Teaching a small protein to hold a GntR-family regulator

Our target is a transcriptional regulator of the GntR family, from Actinomycetes, a family of bacterial proteins that bind DNA and switch genes on or off. The sequence we use may be only one domain of it. The binder is a minibinder of 88 residues, mostly helical. Every structure and every outcome below is computed by a structure prediction model, and none has been tested at the bench.

Target sequence: MSEEQSTAGAAEPGDVAAEAVADRLRDRISRGELPPGLPLRDAALAAELGVSRNTLREAVRLLVHEGLAVHRLYKGAAVKRLDVGDVHDIYAARRCFELRAVEESVYASEEALAALEERISAQEAAARAGRWNEVSTWSLDFHRAVVRLLGSRRLDRFFDTIVAQLRLAFAEVPRQPEFQMQWVPRDREVCDLLRTGRRAEAADALRRYLDDSERAVVDMVRAAAARRET
Starting binder, our first parent sequence: MSRREELDRAFASLAEAFDEAARNPGDPEARRRFRRALRGSSEEEVADFIRRSFSSRADRRAYYDEYERSGGDPLAVADYILERQRRR

The two are predicted to dock like this:
């Protein structure tokens, strides 16, 4: 388990313990491990994570406040299914964070810019291997790395929630290689422009990327919702 | 030559001139060589030099913001960098 080093079952006071558990669950959502609609079963998850049921329950409440989970009357909590309005809200946040990060990339360290290349290289390798779940994860990790150029741990934490929400929205998209492949060269383009200091061109490319991506995700979420109604 | 290779070459030249000026703060010729190197550099090359030369985000922000405030005047930036480094 990737969380083994986090000392499963550690007894941390109140809100700190619940936030750490919420971070773990949010990461699993962003990796596609907890799909929309999945029940968040108190006892099983608490045992798996080595925490008390009360700590897990508090962590799930945090996810509900963040729009990643929902309470279901008499059925417990489940991972949220996003609607079109949610997608528009997510992309409004993406524009604020990601485009500002491009503007401030001139202040970023060389290490931070190098981290962009690592994500794109991993994404391209996953695409060549046909591992489309990994392609999505690396693409989201790339955009997370773009936001990290802002140099703010607080903004990084806010954006972690956005990434998890994007992953839930992407879960409604049909598994089609052509759909996922279209973003790989566009992520590469933004990365290359940032690494060579061409910030104005990077901003233009990213703005168009976000516009196109939003339309594509809205269409897929809309189609998925229509299918469920029948 | 690739754009990355061009940036690397410019960085090496600027870094050498900067190191000499920083090591010899009372040497007006070392300072003049650094100013001249910056004057001959593009905006991308100046930004790359600042990014790779200073580990503090506050320094990178201060130096690049001075570059923008001065209208891209490399001489103003060179003087600002050397003075701020001396205070450290």
């Amino acid at each position: 388990m990737s969380e083994e080093q986090s000392t499963a079952g550690a007894a941390e006071p109140g809100d700190v313990a619940a936030e750490a558990v919420a971070d773990r669950l949010r990461d699993r959502i962003s990796r596609g491990e907890l799909p929309p609609g999945l029940p968040l079963r108190d006892a099983a998850l608490a045992a798996e994570l080595g925490v008390s049921r009360n700590t897990l329950r508090e962590a799930v409440r945090l996810l509900v406040h963040e729009g990643l989970a929902v309470h279901r009357l008499y059925k417990g909590a489940a991972v949220k299914r996003l609607d079109v309005g949610d997608v528009h809200d997510i992309y409004a946040a993406r524009r604020c964070f990601e485009l500002r990060a491009v503007e401030e990339s001139v202040y970023a360290s060389e290490e931070a810019l190098a981290a962009l290349e690592e994500r794109i290289s991993a994404q391209e390798a996953a695409a060549r291997a046909g591992r489309w779940n990994e392609v999505s994860t690396w693409s989201l990790d790339f955009h997370r790395a773009v936001v990290r150029l802002l140099g703010s741990r607080r903004l990084d934490r806010f954006f972690d929630t956005i990434v998890a929400q994007l992953r839930l929205a992407f879960a409604e998209v049909p598994r089609q290689p052509e759909f996922q492949m279209q973003w790989v060269p566009r992520d590469r383009e933004v990365c290359d422009l940032l690494r060579t200091g061409r910030r104005a061109e990077a901003a233009d490319a990213l703005r168009r990327y976000l516009d196109d991506s939003e339309r594509a995700v809205v269409d897929m979420v809309r189609a998925a919702a229509a299918r469920r109604e029948t | 030559m690739s754009r990355r290779e061009e940036l690397d070459r410019a960085f090496a030249s600027l870094a050498e001139a900067f190191d000499e000026a920083a090591r010899n703060p009372g040497d007006p010729e070392a300072r003049r060589r650094f100013r001249r190197a910056l004057r001959g550099s593009s905006e991308e090359e100046v930004a790359d030099f600042i990014r790779r030369s200073f580990s503090s985000r506050a320094d990178r922000r201060a130096y690049y913001d001075e570059y923008e405030r001065s209208g891209g005047d490399p001489l103003a930036v060179a003087d600002y960098i050397l003075e701020r480094q001396r205070r450290r």

Where does the binder sit? On the target, the site gathers three stretches: a helix and loop from Glu104 to Leu113, with Tyr107 in the middle; a short piece from Leu149 to Gly151; and a turn from Arg195 to Arg199. It mixes acidic, basic, aromatic and greasy surface. The binder faces it with helices 1, 3 and 4. We change the binder a little at a time and compare each mutant with the parent sequence of the moment.

1. Problem: Imagine a binder that differs from the parent sequence only by leucine 7 to glutamine, arginine 60 to methionine and arginine 61 to methionine. In the parent, Leu7 on helix 1 rests against target Thr196. On helix 4, Arg60 hydrogen-bonds to the backbone of target Tyr107 and touches Ser109, while Arg61 forms a salt bridge with Glu104 and lies against Tyr107. How does the affinity compare? Solution: It is predicted to be lower, and the parent sequence stays. The model no longer places the binder confidently, so no new contacts can be read. A likely reason is that methionine has no charge with which to answer Glu104.

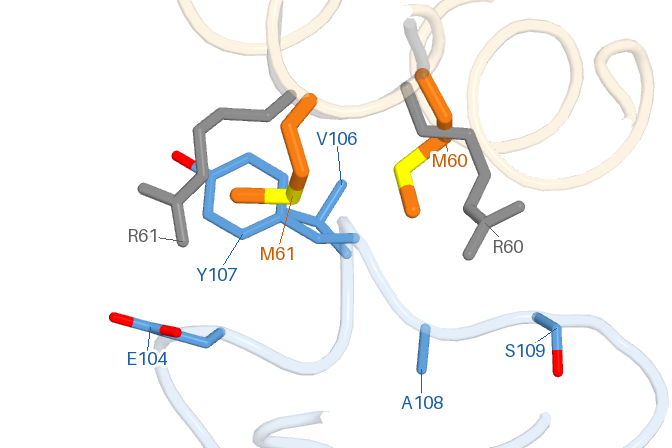
Arginine 60 to methionine and arginine 61 to methionine, laid onto the parent's pose, with old side chains gray, new ones orange, and target Glu104, Val106, Tyr107, Ala108 and Ser109 blue. The close-ups each come from a single predicted structure, whose polar contacts are dashed; some don't hold up in repeat predictions, and the text doesn't count them.

2. Problem: Now a single mutation, aspartate 65 to proline. Asp65 is on helix 4, where it hydrogen-bonds to target Tyr107 and lies against its ring. Is this mutant a stronger binder than the parent sequence, or a weaker one? Solution: A weaker one, by prediction, so the parent is kept. No trustworthy placement on the target remains. Proline fits poorly inside a helix and cannot replace aspartate's polar group, so either loss may be to blame.

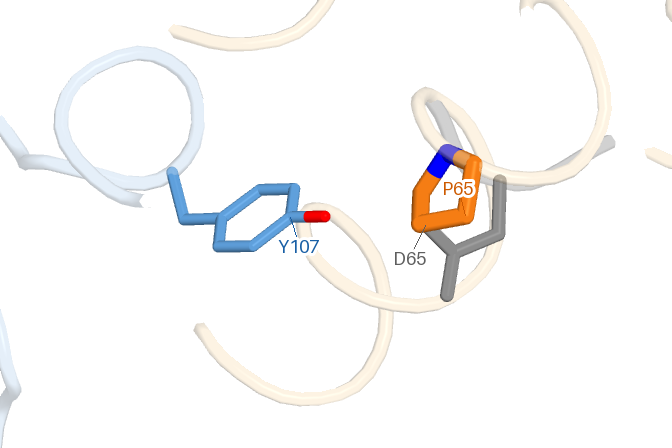
Aspartate 65 to proline, with target Tyr107.

3. Problem: Take glutamate 44 to serine, arginine 52 to tryptophan and aspartate 65 to alanine. On helix 3, Glu44 only grazes target Thr196, Gly197 and Arg198, and Arg52 makes slight contact with Glu110. Asp65 bonds to Tyr107 as before. Is it true that these mutations leave binding unaffected? Solution: No, binding is predicted to drop, and the parent sequence stands. The new side chains have no reliable positions. Tryptophan gives up a positive charge near Glu110 and alanine gives up the polar partner of Tyr107; the trio cannot tell us which matters more.

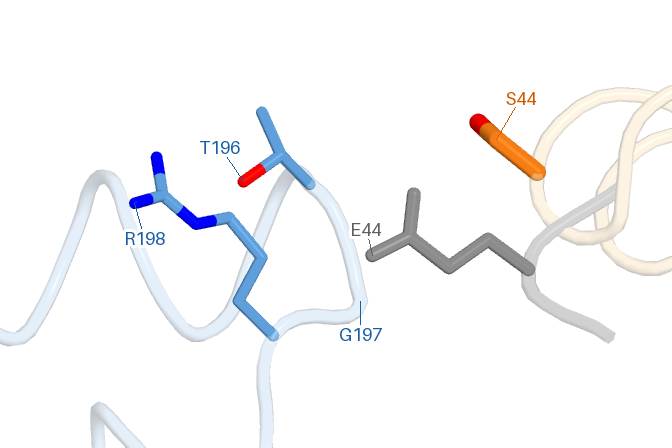
Glutamate 44 to serine, with target Thr196, Gly197 and Arg198.

4. Problem: Suppose the binder carries glutamate 43 to glutamine, alanine 47 to phenylalanine and arginine 60 to asparagine. Glu43 has no steady contact with the target, Ala47 lightly brushes Val106, and Arg60 holds the backbone of Tyr107 and touches Ser109. What happens to affinity? Solution: It is expected to be lower than the parent's, which we retain. The interface is not confidently modelled. Asparagine is shorter than arginine and uncharged, so it may fail to reach what Arg60 reached, though the bulky phenylalanine could equally be at fault.

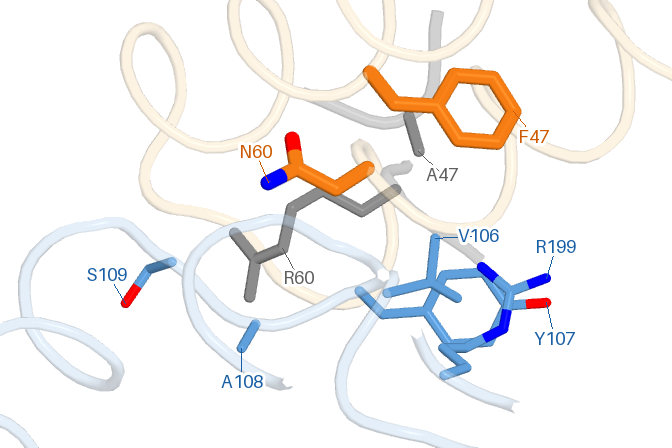
Arginine 60 to asparagine and alanine 47 to phenylalanine, with target Val106, Tyr107, Ala108, Ser109 and Arg199.

5. Problem: Which describes the mutant with arginine 3 to lysine, arginine 57 to tyrosine and arginine 60 to lysine: stronger or weaker? Arg3, on helix 1, touches target Thr196 but sits near the like-charged Arg198. Arg57, on helix 4, pairs with Glu104, lies on Tyr107 and hydrogen-bonds to the backbone of Leu149 and Leu150. Arg60 keeps its usual place at Tyr107 and Ser109. Solution: Weaker, the model predicts, and the parent sequence goes on unchanged. The binder's position becomes uncertain. Tyrosine is aromatic but neutral, so the salt bridge to Glu104 is probably a real loss.

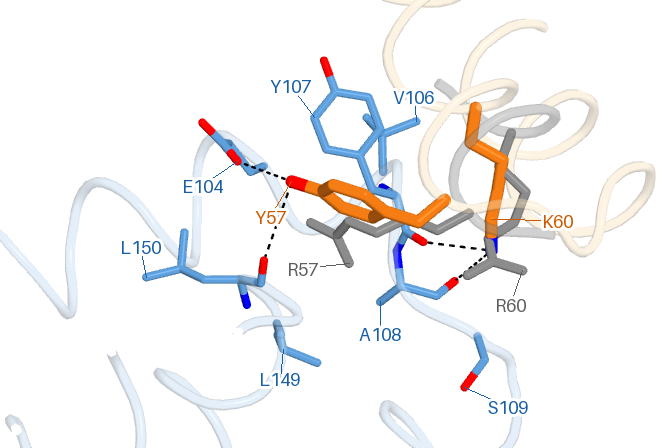
Arginine 57 to tyrosine and arginine 60 to lysine, with target Glu104, Val106, Tyr107, Ala108, Ser109, Leu149 and Leu150.

6. Problem: Here are four mutations: alanine 47 to isoleucine, arginine 51 to glutamate, arginine 57 to histidine and arginine 60 to tyrosine. Ala47 brushes target Val106. Arg51, on helix 3, forms a salt bridge with Glu110 and packs against Ala108, Ser109 and Leu113. Arg57 and Arg60 make the contacts we have just met. Does binding stay the same? Solution: No, it is predicted to fall, and the parent remains. No dependable contacts survive in the model. At position 51 the inference is simple: glutamate facing Glu110 sets two negative charges against each other. The other three changes may contribute too.

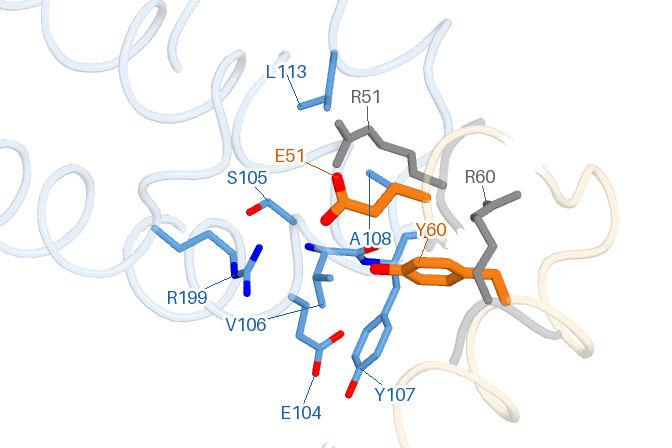
Arginine 51 to glutamate and arginine 60 to tyrosine, laid onto the parent's pose, with target Glu104, Ser105, Val106, Tyr107, Ala108, Leu113 and Arg199.

7. Problem: Consider glutamate 44 to serine, tyrosine 64 to phenylalanine and aspartate 65 to alanine. Glu44 grazes the Thr196 to Arg198 turn. Tyr64, on helix 4, lies against target Val106 and Tyr107 and hydrogen-bonds to Arg199. Asp65 bonds to Tyr107. How does the affinity compare with the parent's? Solution: Lower, according to the prediction, so nothing is carried forward. The model cannot settle on a placement. Phenylalanine keeps the ring but lacks the hydroxyl, which suggests that polar contacts count here, whether at 64, at 65 or at both.

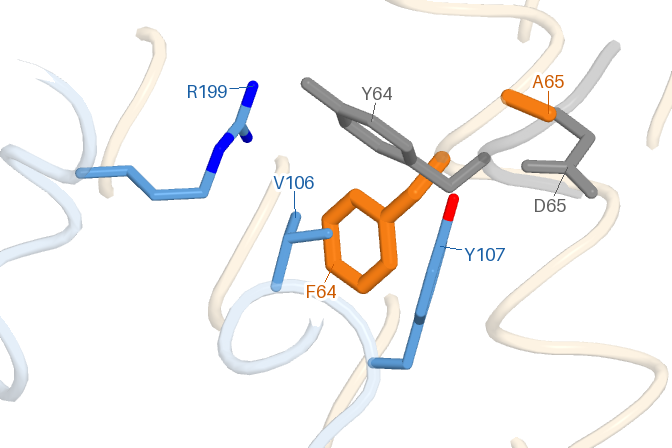
Tyrosine 64 to phenylalanine and aspartate 65 to alanine, with target Val106, Tyr107 and Arg199.

8. Problem: Next, glutamate 44 to aspartate, arginine 52 to phenylalanine, arginine 57 to serine and arginine 60 to leucine. Glu44 and Arg52 touch the target only lightly, at the 196 to 198 turn and at Glu110. Arg57 and Arg60 are tied to Glu104, Tyr107 and the backbone near Leu149. Stronger or weaker? Solution: A weaker binder, by the model's estimate; the parent sequence holds its place. Its pose cannot be trusted. Three arginines vanish at once, and with them positive charge that an acidic patch would be expected to welcome.

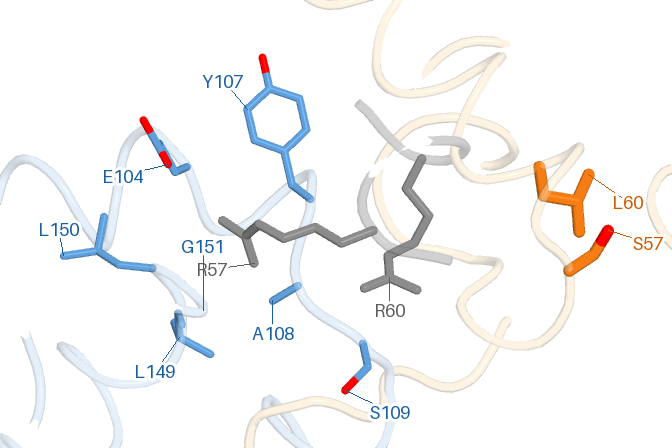
Arginine 57 to serine and arginine 60 to leucine, laid onto the parent's pose, with target Glu104, Tyr107, Ala108, Ser109, Leu149, Leu150 and Gly151.

9. Problem: Would arginine 61 to leucine with aspartate 65 to valine leave binding untouched? Arg61 pairs with target Glu104, and both residues lie against Tyr107. Solution: No, predicted binding drops, and the parent is unchanged. Again the new side chains cannot be placed with confidence. Both replacements are greasy, and neither can supply the salt bridge or the hydrogen bond that is missing.

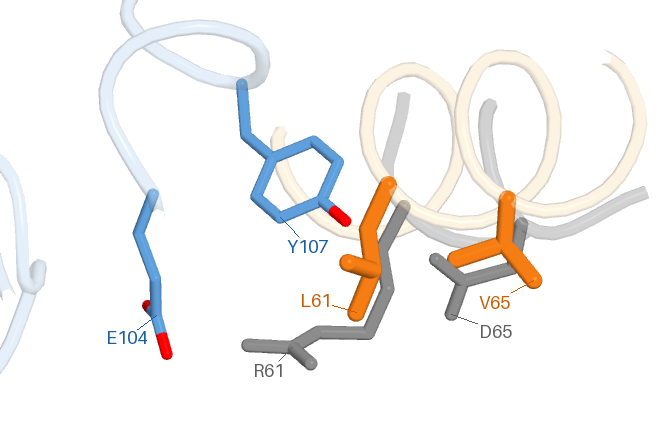
Arginine 61 to leucine and aspartate 65 to valine, with target Glu104 and Tyr107.

10. Problem: Picture a binder altered only by glutamate 44 to threonine. Glu44, on helix 3, grazes target Thr196, Gly197 and Arg198 without a firm contact. What becomes of the affinity? Solution: It is predicted to be higher, and this mutant becomes the new parent sequence. Thr44 now packs against Gly197. Threonine is compact and partly nonpolar, which may suit a close approach to glycine.

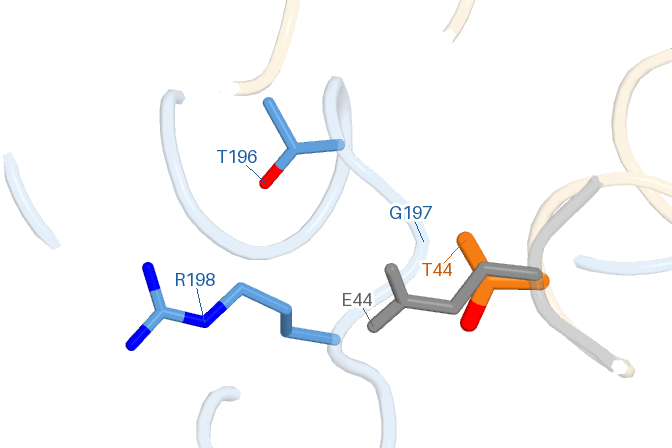
Glutamate 44 to threonine, with target Thr196, Gly197 and Arg198.

11. Problem: Starting from that new parent, make arginine 4 to leucine and glutamine 85 to glutamate. Arg4, on helix 1, now sits near the like-charged target Arg195. Gln85, on helix 5, has no steady contact. Is the result a stronger binder or a weaker one? Solution: A much stronger one, by prediction, and both mutations are carried forward. Leu4 packs on Arg195 and Thr196, while Glu85 still touches nothing. Binder Arg51 also shifts, gaining Val106 and losing its packing on Ser109 and Glu110. Removing a repulsion between two arginines probably helps, though the pair was never separated.

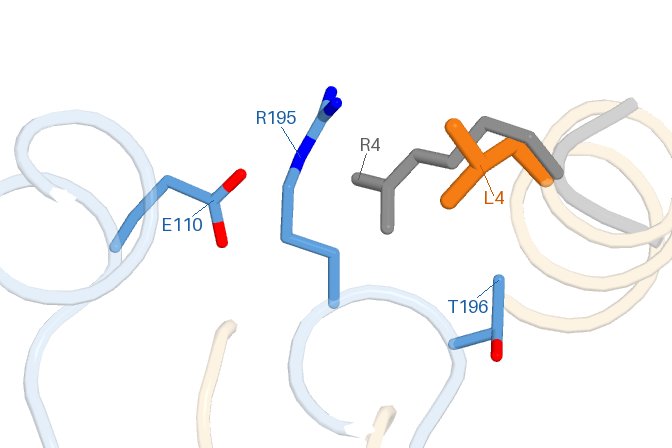
Arginine 4 to leucine, with target Glu110, Arg195 and Thr196.

12. Problem: Is it true that serine 55 to aspartate leaves binding unaffected? Ser55 lies in a loop, with no steady contact to the target. Solution: Yes, the prediction is essentially unchanged, and the parent sequence stays as it was. Asp55 makes no steady contact either, which fits a position away from the interface.

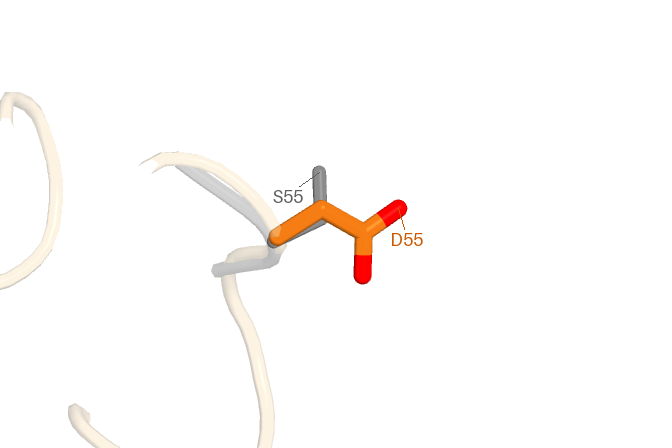
Serine 55 to aspartate, with no target residue close enough to be drawn.

13. Problem: Now valine 46 to isoleucine, aspartate 48 to serine and glutamate 68 to glutamine. The first two are on helix 3, the third on helix 4, and none has a steady contact with the target in the current parent. How does affinity compare? Solution: It is predicted to be higher, and all three mutations join the parent sequence. None of the new residues touches the target steadily, but Arg51 regains its packing on Ser109 and Glu110 and gives up Val106. Two negative charges leave the binder, which might ease its approach to Glu110; the contacts alone do not settle it.

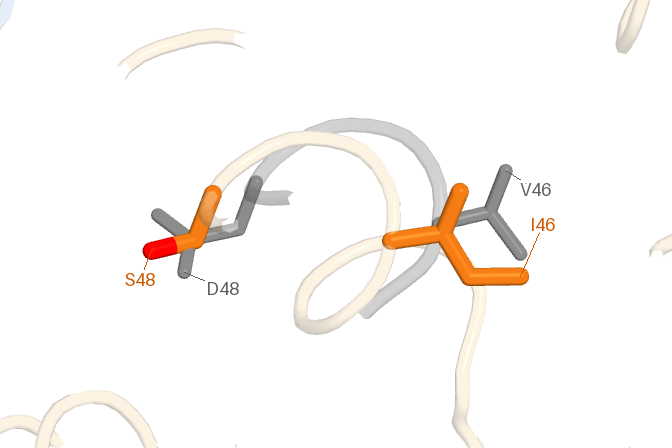
Aspartate 48 to serine and valine 46 to isoleucine, with no target residue close enough to be drawn.

14. Problem: Try arginine 3 to alanine, leucine 38 to methionine, arginine 52 to lysine and glutamine 68 to valine. Arg3 packs on target Thr196, and Arg52 now packs on Glu110 and forms a salt bridge with it. Residues 38 and 68 touch nothing steadily. Stronger or weaker? Solution: Stronger, the model predicts, and the four mutations become part of the parent. Ala3 still packs on Thr196, Lys52 keeps its packing on Glu110 but not the salt bridge, and Arg57 adds a contact with Leu150. Alanine takes a positive charge away from the target's basic turn, a plausible gain, but the four cannot be told apart.

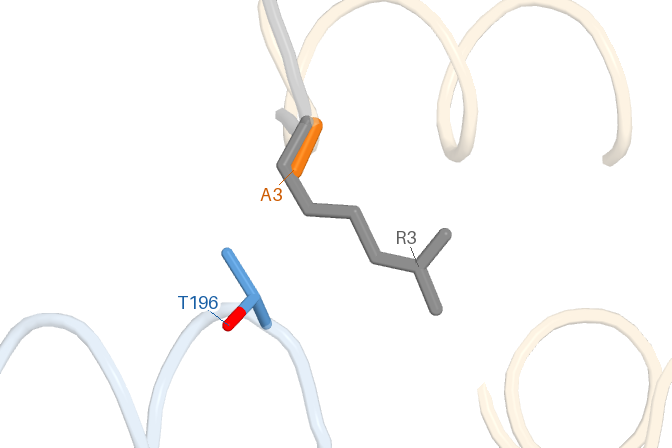
Arginine 3 to alanine, with target Thr196.

15. Problem: Do leucine 4 to valine, arginine 60 to lysine, arginine 61 to histidine and tyrosine 64 to phenylalanine leave binding as it is? Leu4 packs on target Arg195 and Thr196. Arg60 holds the Tyr107 backbone, Arg61 pairs with Glu104, and Tyr64 bonds to Arg199. Solution: No, predicted binding falls sharply, and the parent sequence is kept. The binder loses its confident placement. These are mild substitutions on paper, yet lysine and histidine offer fewer hydrogen bonds than arginine, and phenylalanine loses the hydroxyl.

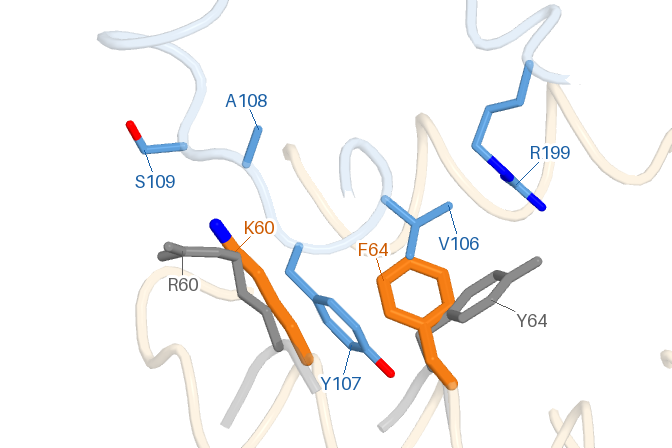
Tyrosine 64 to phenylalanine and arginine 60 to lysine, with target Val106, Tyr107, Ala108, Ser109 and Arg199.

16. Problem: Consider threonine 44 to leucine with arginine 57 to lysine. Thr44 now only skims target Thr196 and Gly197. Arg57 pairs with Glu104, packs on Tyr107 and Leu150, and bonds to the backbone of Leu149 and Leu150. What of the affinity? Solution: Much lower, by prediction, so the parent stands. Here the new contacts are visible. Leu44 packs on Gly197 and Arg198, but Lys57 merely skims Glu104, Tyr107 and Leu149, and Ala3 loses Thr196. Positive charge alone seems not to be enough at 57; arginine's larger, flatter head group may be what the site needs.

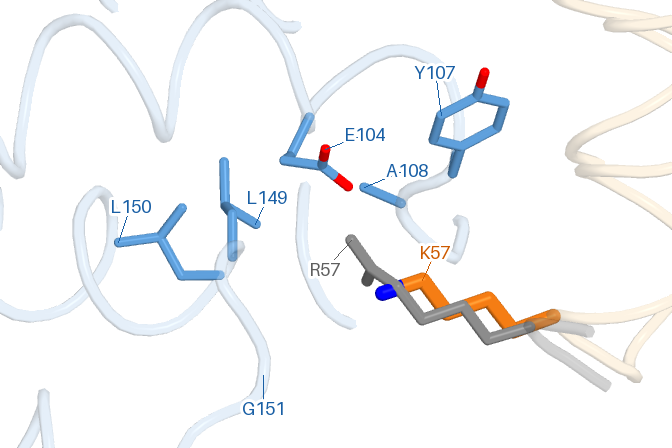
Arginine 57 to lysine, with target Glu104, Tyr107, Ala108, Leu149, Leu150 and Gly151.

17. Problem: Which is it, stronger or weaker, for threonine 44 to glutamine, arginine 60 to leucine and arginine 61 to valine? Thr44 skims the target's turn, while Arg60 and Arg61 grip Tyr107, Ser109 and Glu104. Solution: Far weaker, the model expects, and the parent sequence is unchanged. No confident contacts are left to inspect. Two neighboring arginines give way to uncharged, greasy side chains, so the loss near Glu104 is the likeliest cause.

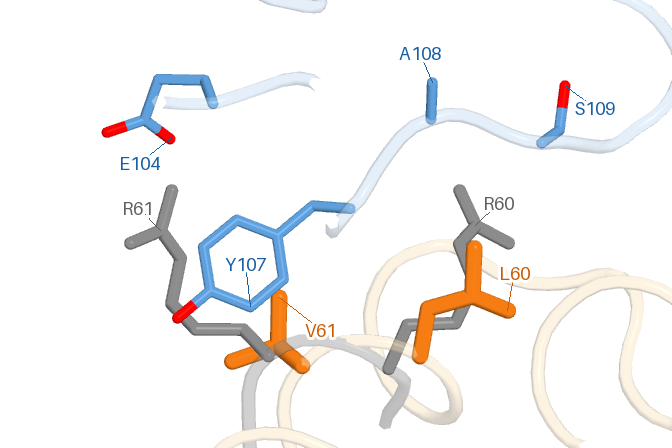
Arginine 60 to leucine and arginine 61 to valine, with target Glu104, Tyr107, Ala108 and Ser109.

18. Problem: Last, would leucine 7 to isoleucine and arginine 51 to tyrosine make no difference? Leu7 packs on target Thr196. Arg51 packs on Ala108, Ser109, Glu110 and Leu113 and forms a salt bridge with Glu110. Solution: They would; binding is predicted to drop steeply, and the parent survives. The model finds no reliable pose. Tyrosine cannot replace arginine's charge beside Glu110, while the part played by isoleucine stays open.

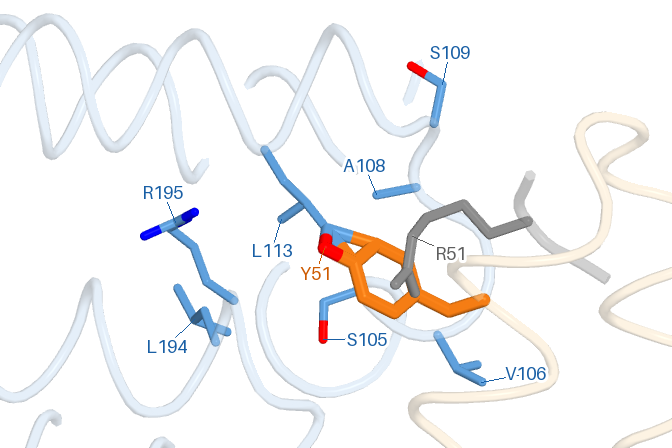
Arginine 51 to tyrosine, with target Ser105, Val106, Ala108, Ser109, Leu113, Leu194 and Arg195.

The best design is therefore the parent sequence formed at the fourteenth mutant, predicted to bind far more strongly than the starting binder.

Final binder: MSALEELDRAFASLAEAFDEAARNPGDPEARRRFRRAMRGSSETEIASFIRKSFSSRADRRAYYDEYVRSGGDPLAVADYILERERRR

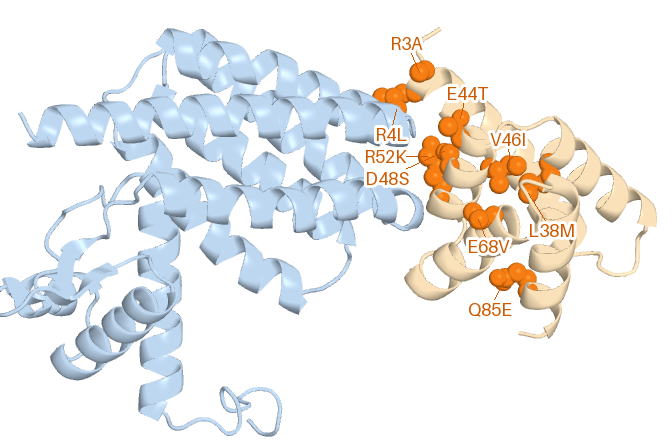
The whole final complex, target pale blue and binder pale orange, with the side chains that differ from the start shown as orange spheres.

So what does this target want? Around Glu104, Tyr107 and Glu110, the predictions favor arginine at binder positions 51, 57, 60 and 61. Every replacement tried there accompanies a predicted loss, whether greasy, aromatic, shorter or, at 57 and 60, lysine. Each came with other mutations, so the case is strong as a pattern but unproven for any single arginine. Position 52 is more tolerant: lysine appears in an improved mutant, while tryptophan and phenylalanine appear only in weaker ones.

Beside these arginines, the predictions favor keeping aspartate at 65 and tyrosine at 64, both polar partners for the target. Proline at 65 is the one loss here that a single mutation isolates. Phenylalanine at 64 fares badly twice, though always in company.

Near the target's basic turn, from Arg195 to Arg199, the advice reverses: avoid adding positive charge and prefer small or greasy side chains. Leucine at 4 and alanine at 3 both belong to improved mutants, and leucine at 7 is best left alone, with the same doubt about shared credit. Threonine at 44 is a gain on its own, whereas serine, aspartate, leucine and glutamine there appear only in weaker combinations. Away from the contacts, as at 55, a change may simply not matter.